# Reshaping a minibinder for a glycosyltransferase-like domain

The target is a glycosyltransferase 2-like domain-containing protein from Bacillota, possibly just one domain of it. Its site consists of exposed strands flanked by helices, approached here by a 63-residue minibinder.

Target sequence: MERISVIVPVYNVQKYLDRCVDSIVKQTYPNLEIILVDDGSKDNSGTMCDGYTDSRIKVIHKANAGLGMARNSGIEMATGQYIMFVDSDDYIDLDMIEKLYSDLIKAKADTAIGGFKRVFSNHTDNFLL

Starting binder: MIILFYYKGKPLFMRYDKKTGEVSFIGEEFSDEAKELVEYAASQFDEEIKKKILEAYEKFKKQ

The predicted pose of the binder on its target:
Amino acid sequence: MERISVIVPVYNVQKYLDRCVDSIVKQTYPNLEIILVDDGSKDNSGTMCDGYTDSRIKVIHKANAGLGMARNSGIEMATGQYIMFVDSDDYIDLDMIEKLYSDLIKAKADTAIGGFKRVFSNHTDNFLL
Amino acid sequence: MIILFYYKGKPLFMRYDKKTGEVSFIGEEFSDEAKELVEYAASQFDEEIKKKILEAYEKFKKQ
């Protein structure tokens, strides 16, 4: 079970951040690294980032440079083999990461061993090796 | 590393090299529907990485 790094760029989202983080810490997939990247928030978001107690949470505070650069900072810190982003003003279903991991493993198996499924439409055809 | 995107109920898996910024896609046959998903993935990054994602998509389409 590989580590998944969940990168959450944060800028001025004090109203939504608790809901977002709660949805991540409660995921059914347990092996998470959670990286909150505070992009120089002016509201209470930065302080809130430091207040979460889940041991999987890491916090980066940086000067404001936009959420794309905040995502880059998260990627640089990430230690997981797999990365995903969650927007700090949103939240995710409790089983979303588990389902996404299952889809990933299926996709890697099809690619690595040449896929065992052939579908006769252009959208879904795979090659056998 | 592999970056996992989920957009409008569809997953996209993208291999990303931190050192070079090189991009490729995993286990997906691209269709017209995939264009929107790839554009979503590209929009998450700065212009340099966005360009590389879109270039990787164009190469894949020619296969």
């Amino acid at each position: 079970m590989e580590r998944i790094s969940v990168i959450v760029p944060v800028y001025n989202v004090q109203k939504y951040l608790d809901r977002c983080v709660d949805s991540i810490v409660k995921q059914t997939y347990p092996n998470l690294e959670i990286i909150l990247v505070d992009d120089g928030s002016k509201d209470n978001s930065g302080t809130m980032c430091d207040g979460y107690t889940d041991s999987r949470i890491k916090v980066i505070h940086k000067a404001n440079a936009g959420l794309g650069m905040a995502r880059n900072s998260g990627i640089e810190m990430a230690t997981g083999q797999y990365i995903m982003f969650v927007d700090s003003d949103d939240y995710i279903d409790l089983d979303m990461i588990e389902k996404l991991y299952s889809d990933l493993i299926k996709a890697k198996a099809d690619t690595a061993i040449g896929g065992f499924k052939r579908v006769f439409s252009n959208h879904t055809d795979n090659f056998l090796l | 590393m592999i970056i996992l995107f989920y957009y409008k109920g569809k997953p996209l898996f993208m291999r990303y090299d931190k050192k070079t910024g090189e991009v490729s896609f995993i286990g997906e046959e691209f269709s017209d529907e995939a264009k929107e998903l790839v554009e979503y993935a590209a929009s998450q990054f700065d212009e340099e990485i966005k360009k590389k994602i879109l270039e990787a998509y164009e190469k894949f389409k020619k296969q």

However believable, the structures and binding effects that follow are computed, not measured.

Initially, the binder's first strand pairs with the target's backbone at Gln81 and Ile83. Its second strand covers the target helix bearing Leu100 and Leu104, while binder residues 44 to 46 lie near the target's Arg71 and Phe85. Each mutant is built from and compared with the incumbent, the best design so far.

## Phenylalanine 13 to tryptophan

What does a larger ring do on the binder's second strand?

Prediction: It destabilizes the complex, and no reliable pose emerges. Phe13 rests on the target's Leu100, Asp103, Leu104 and Ala107, a surface that may suit the smaller ring.

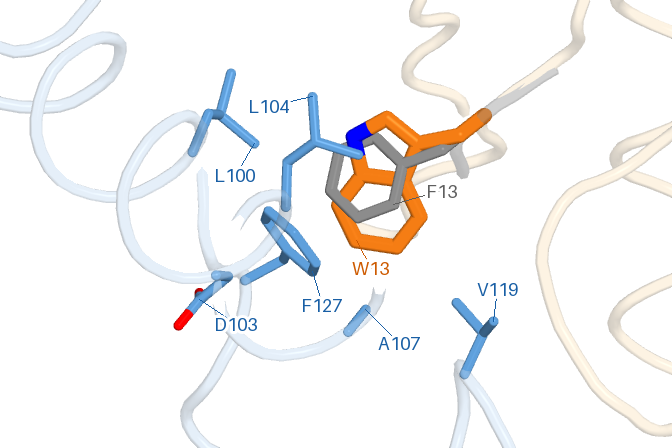
Phenylalanine 13 to tryptophan near target Leu100 and Leu104, with the old side chain gray, the new orange and target residues blue. The close-ups each come from a single predicted structure, whose polar contacts are dashed; the discussion ignores those that don't recur across predictions.

## Leucine 4 to phenylalanine, glutamate 29 to glutamine

How does the binder fare with an added ring and one charge fewer?

Prediction: The complex is destabilized, its pose uncertain. Leu4 sits against the target's Tyr82, Leu100 and Leu104, whereas Glu29 only grazes Asn126. That makes position 4 the likelier cause, though the changes are not separated.

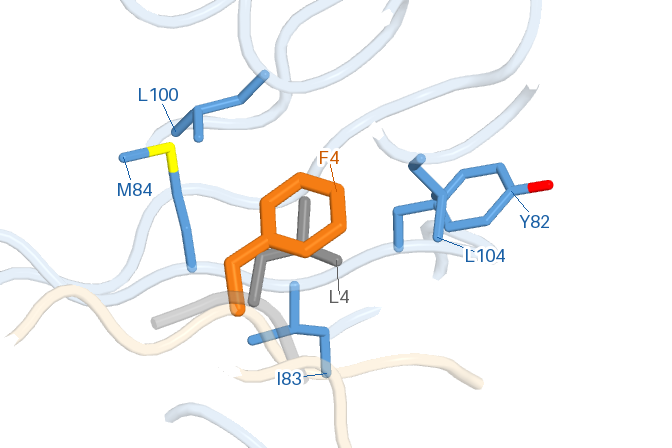
Leucine 4 to phenylalanine near target Tyr82, Leu100 and Leu104.

## Glutamine 44 to histidine

What follows when a ring replaces an amide on the binder's helix?

Prediction: This change stabilizes the complex and joins the incumbent. Gln44 hydrogen-bonds to the target's Arg71. In a shifted pose, His44 gives up that bonding but lies against both Arg71 and Phe85, so ring packing may more than compensate.

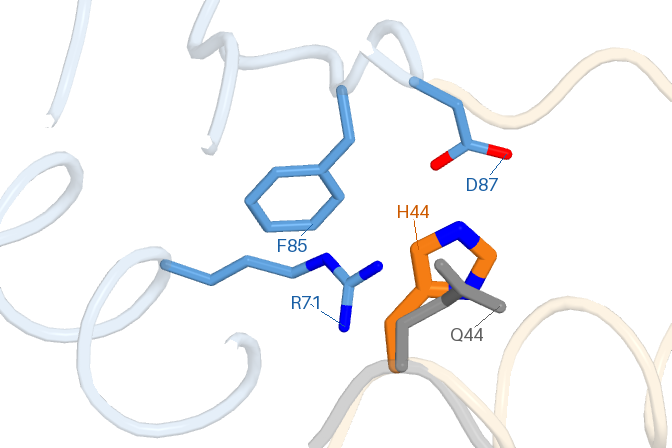
Glutamine 44 to histidine near target Arg71 and Phe85.

## Isoleucine 3 to tryptophan

How does the binder's first strand respond to extra bulk?

Prediction: The complex is strongly destabilized and cannot be placed with confidence. Ile3 nestles against the target's Ile83 and Phe85. Its branched side chain suits a strand, and an indole probably demands too much room.

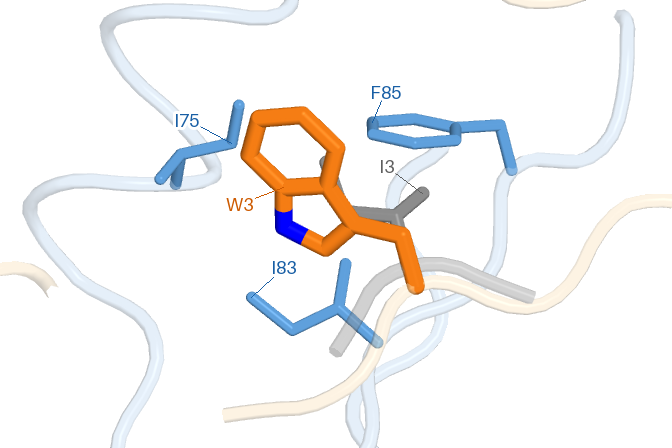
Isoleucine 3 to tryptophan near target Ile83 and Phe85.

## Proline 11 to valine

What if the binder's second strand trades proline for a branched residue?

Prediction: Destabilization follows. Pro11 touches the target's Asp103, while Val11 meets Leu100. The pose moves, and binder Tyr6 and Phe13 lose Leu100, suggesting that valine gains its contact at their expense.

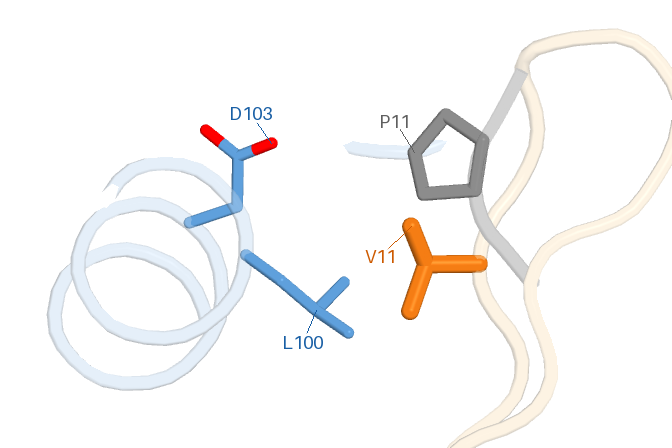
Proline 11 to valine near target Leu100 and Asp103.

## Leucine 4 to tyrosine

What does a hydroxyl-bearing ring do in the binder's first strand?

Prediction: It destabilizes the complex markedly. Tyr4 keeps the backbone bond to the target's Ile83 and contact with Leu100, but loses Tyr82 and Leu104. Binder Tyr6 and Phe13 also leave Leu100. A rigid, polar-tipped ring seems to fit this greasy recess poorly.

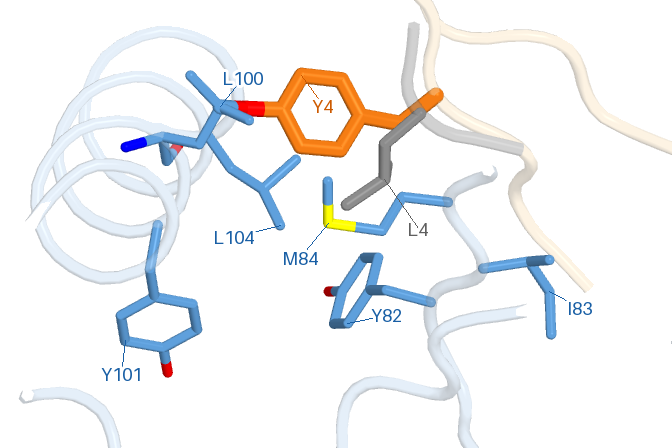
Leucine 4 to tyrosine near target Tyr82, Leu100 and Leu104.

## Tyrosine 6 to glutamate, aspartate 46 to tryptophan

What happens when the binder's first strand gains an acid and a loop gains a ring?

Prediction: Together they stabilize the complex, and both carry forward. Tyr6 touches the target's Met96 and Leu100; Glu6 retains only Leu100. Asp46 has no stable partner in the incumbent, whereas Trp46 covers the target's Met69 and Asn72. The backbone of binder His44 also bonds to Arg71. Added burial is a plausible explanation, but neither change is tested alone.

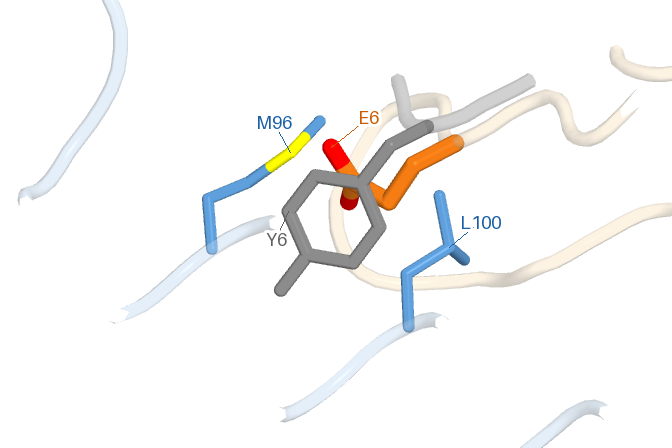
Tyrosine 6 to glutamate near target Met96 and Leu100.

## Leucine 4 to phenylalanine, phenylalanine 30 to lysine

How does adding a strand ring while removing a loop ring affect the binder?

Prediction: The pair is strongly destabilizing. Phe4 keeps leucine's contacts and adds the target's Tyr82, but binder Phe13 loses Leu100. Lys30 abandons Phe30's contact with the target's Leu129. Either loss could contribute.

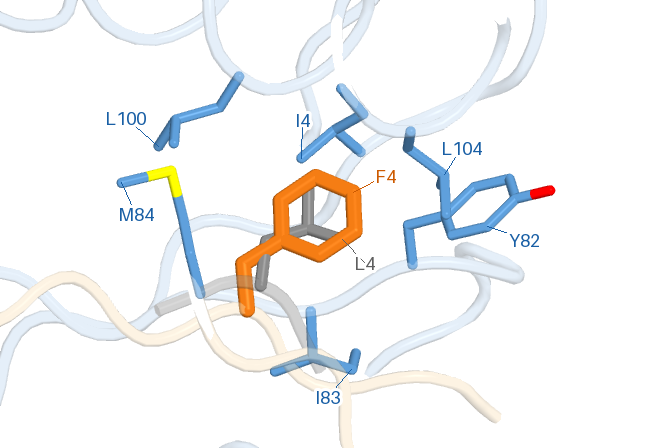
Leucine 4 to phenylalanine near target Tyr82, Leu100 and Leu104.

## Isoleucine 3 to valine, phenylalanine 13 to methionine

What comes of trimming two hydrophobic binder residues?

Prediction: Stability falls sharply. Val3 still meets the target's Ile83 and Phe85, but Met13 keeps only Leu104, surrendering Leu100, Asp103 and Ala107. Losing the ring's broad face may be the main cost, although valine could share the blame.

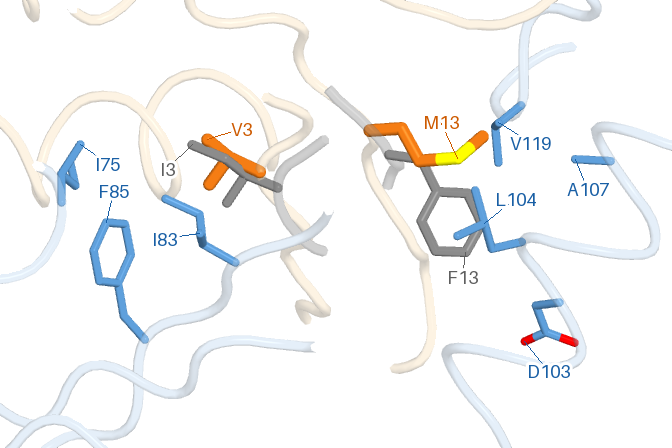
Phenylalanine 13 to methionine and isoleucine 3 to valine near target Leu104, Ile83 and Phe85.

## Leucine 4 to methionine, alanine 34 to glutamate

What do a flexible strand residue and a helix charge bring to the binder?

Prediction: The complex is stabilized, making this mutant the incumbent. Met4 preserves leucine's contacts and also reaches the target's Ile4 and Met84. As the pose adjusts, binder Ile2 gains Leu104 and binder Ile26 gains Lys108. An unbranched chain may reach deeper than leucine or a ring can. Position 34 makes no lasting target contact either way, though an indirect contribution remains possible.

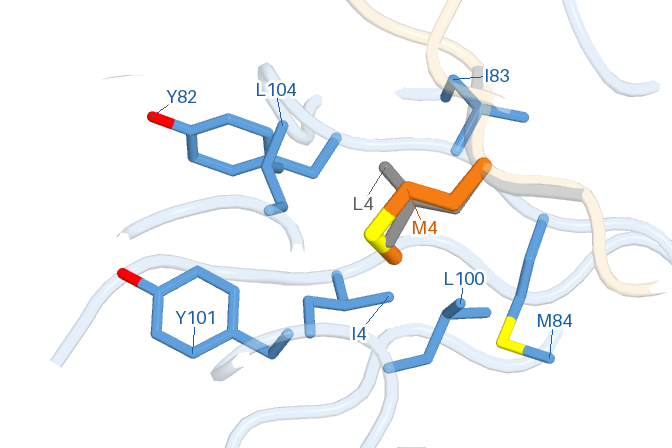
Leucine 4 to methionine near target Ile4, Met84, Leu100 and Leu104.

## Proline 11 to valine, with Met4 present

How does valine behave in the updated binder?

Prediction: It again destabilizes the complex. Contact switches from the target's Asp103 to Leu100, this time without losses elsewhere. Displaced neighbours therefore cannot be the whole explanation; proline's backbone constraint may matter.

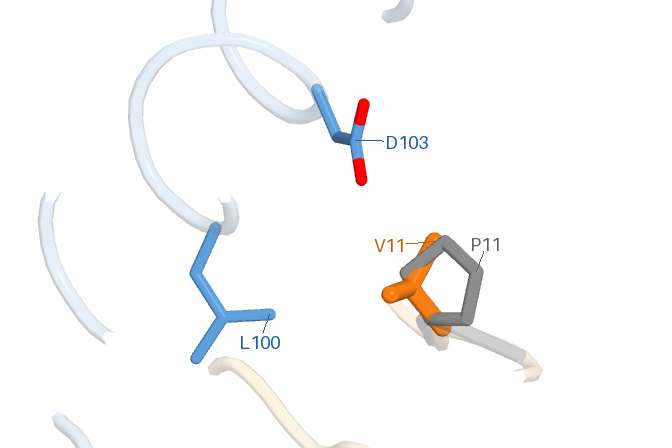
Proline 11 to valine near target Leu100 and Asp103.

## Lysine 18 to glutamate, histidine 44 to phenylalanine

What results from a reversed charge and a nonpolar ring in the binder?

Prediction: A less stable complex. Lys18 leans on the target's Ile75, whereas Glu18 merely brushes Ile75 and the similarly charged Glu76. Phe44 still touches Arg71 and Phe85 but loses the backbone bond to Arg71. Either change might be responsible.

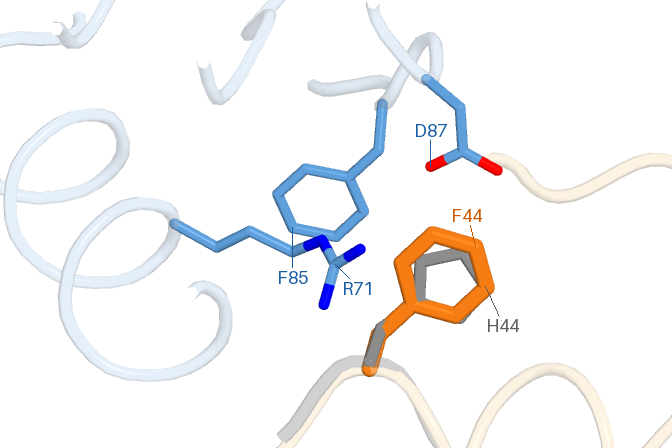
Histidine 44 to phenylalanine near target Arg71 and Phe85.

## Histidine 44 to alanine, phenylalanine 45 to glycine

What if the binder sheds two adjacent rings?

Prediction: The complex is severely destabilized, with no dependable pose. Both original residues contact the target's Phe85, and His44 also engages Arg71. Removing them presumably uncovers this patch, and glycine may loosen the loop.

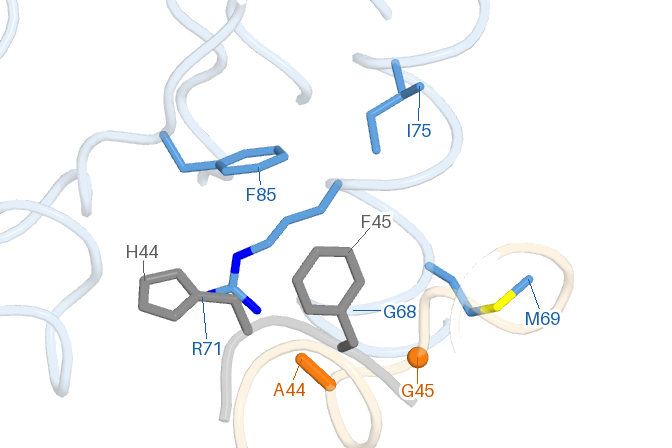
Histidine 44 to alanine and phenylalanine 45 to glycine near target Arg71 and Phe85.

## Isoleucine 2 to phenylalanine

How does a ring fare near the start of the binder's first strand?

Prediction: This mutant destabilizes the complex. Phe2 keeps the backbone bonds to the target's Gln81 and Ile83 and still touches Tyr82, but exchanges Leu104 for Lys108. Isoleucine may seal the hydrophobic surface better.

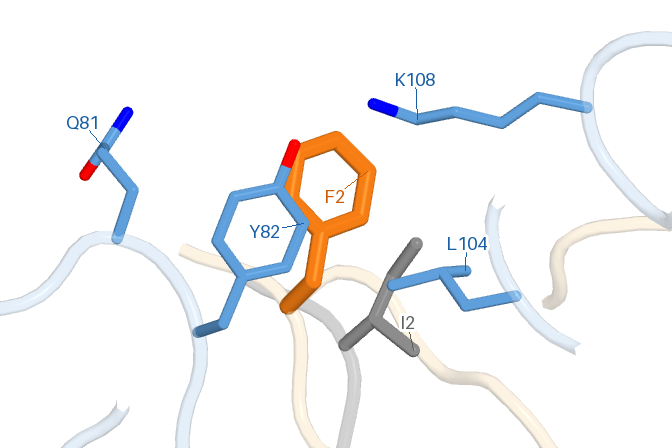
Isoleucine 2 to phenylalanine near target Tyr82, Leu104 and Lys108.

## Isoleucine 3 to lysine, glutamate 6 to leucine

What happens when a charge and a hydrophobic group trade places along the binder's first strand?

Prediction: Destabilization is large, and the pose becomes unreliable. Ile3 lies on the target's Ile83 and Phe85, and Glu6 on Met96. Burying lysine's charge would be costly, though Leu6's share is unknown.

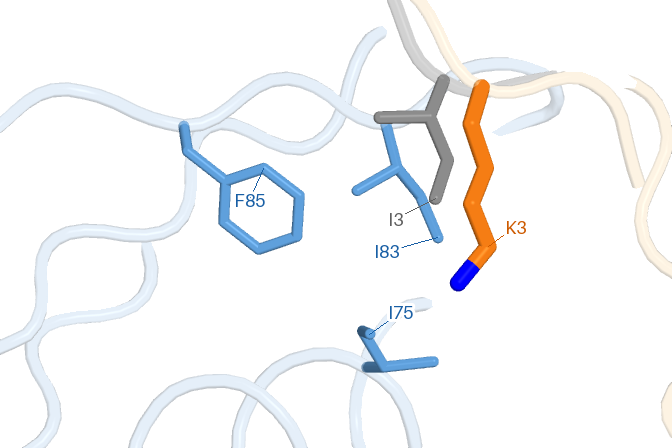
Isoleucine 3 to lysine near target Ile83 and Phe85.

## Phenylalanine 13 to tryptophan, histidine 44 to asparagine

How does the binder take a larger ring alongside a small amide?

Prediction: They destabilize the complex substantially. Asn44 keeps histidine's contacts and adds a hydrogen bond to the target's Arg71. Trp13, however, loses Leu100, while binder Ile26 leaves Lys108 and binder Gly27 leaves Thr111. This fits tryptophan's earlier showing without clearing asparagine.

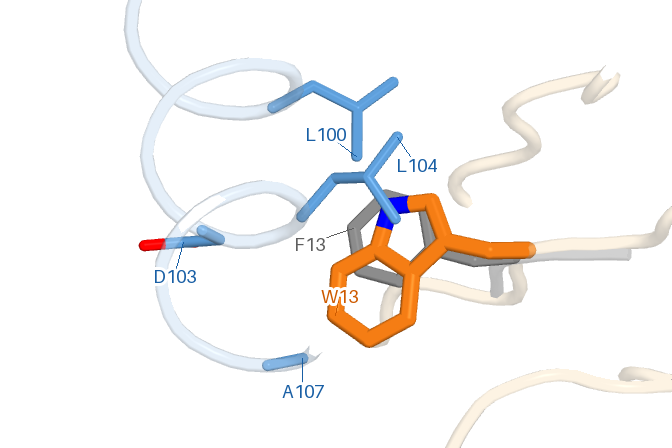
Phenylalanine 13 to tryptophan near target Leu100, Asp103, Leu104 and Ala107.

## Proline 11 to alanine, histidine 44 to tryptophan

What follows from shrinking one binder residue and enlarging another?

Prediction: The complex is greatly destabilized. Ala11 loses the target's Asp103 and hardly reaches Leu100. Trp44 keeps histidine's contacts and adds Asp87, but binder Trp46 loses Met69. Crowding or the missing proline could be responsible.

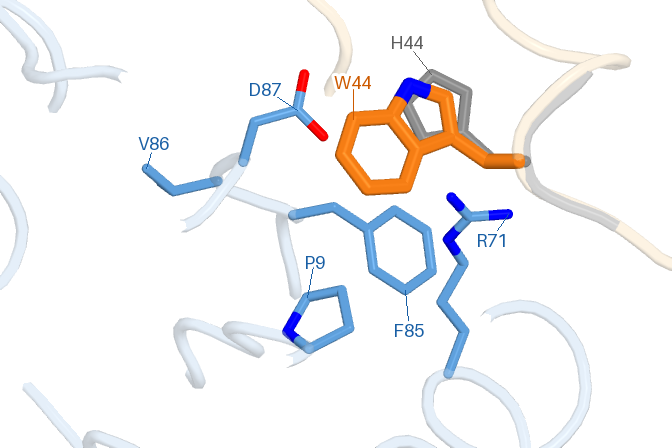
Histidine 44 to tryptophan near target Arg71, Phe85 and Asp87.

## The best design

The overall best carries Met4, Glu6, Glu34, His44 and Trp46. It is predicted to form a much more stable complex than the starting binder, with a confidently modelled interface.

Final binder: MIIMFEYKGKPLFMRYDKKTGEVSFIGEEFSDEEKELVEYAASHFWEEIKKKILEAYEKFKKQ

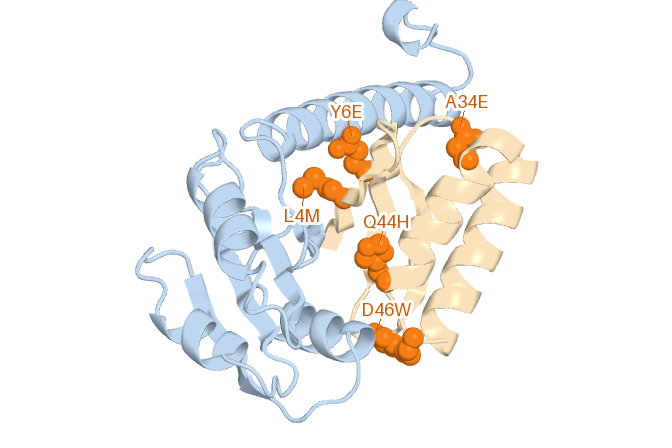
The final complex, with the target pale blue, the binder pale orange and changed side chains as orange spheres.

## What this target wants

The predictions favor a binder strand paired with the target's Gln81 and Ile83 and lined with aliphatic side chains. Isoleucine suits binder positions 2 and 3, and flexible methionine at 4 reaches toward the target's Met84. Against the target's Leu100 helix, they favor binder Pro11 and Phe13. Around the target's Arg71 and Phe85, they favor binder His44 and Phe45, with Trp46 covering Met69 and Asn72, although the evidence for positions 45 and 46, and for Met4, comes from paired changes.

They argue against rings at binder positions 2 to 4, a charge at 3, replacing Pro11, resizing Phe13, or stripping the rings from 44 and 45. An extra contact is a poor guide when neighbouring residues lose their own.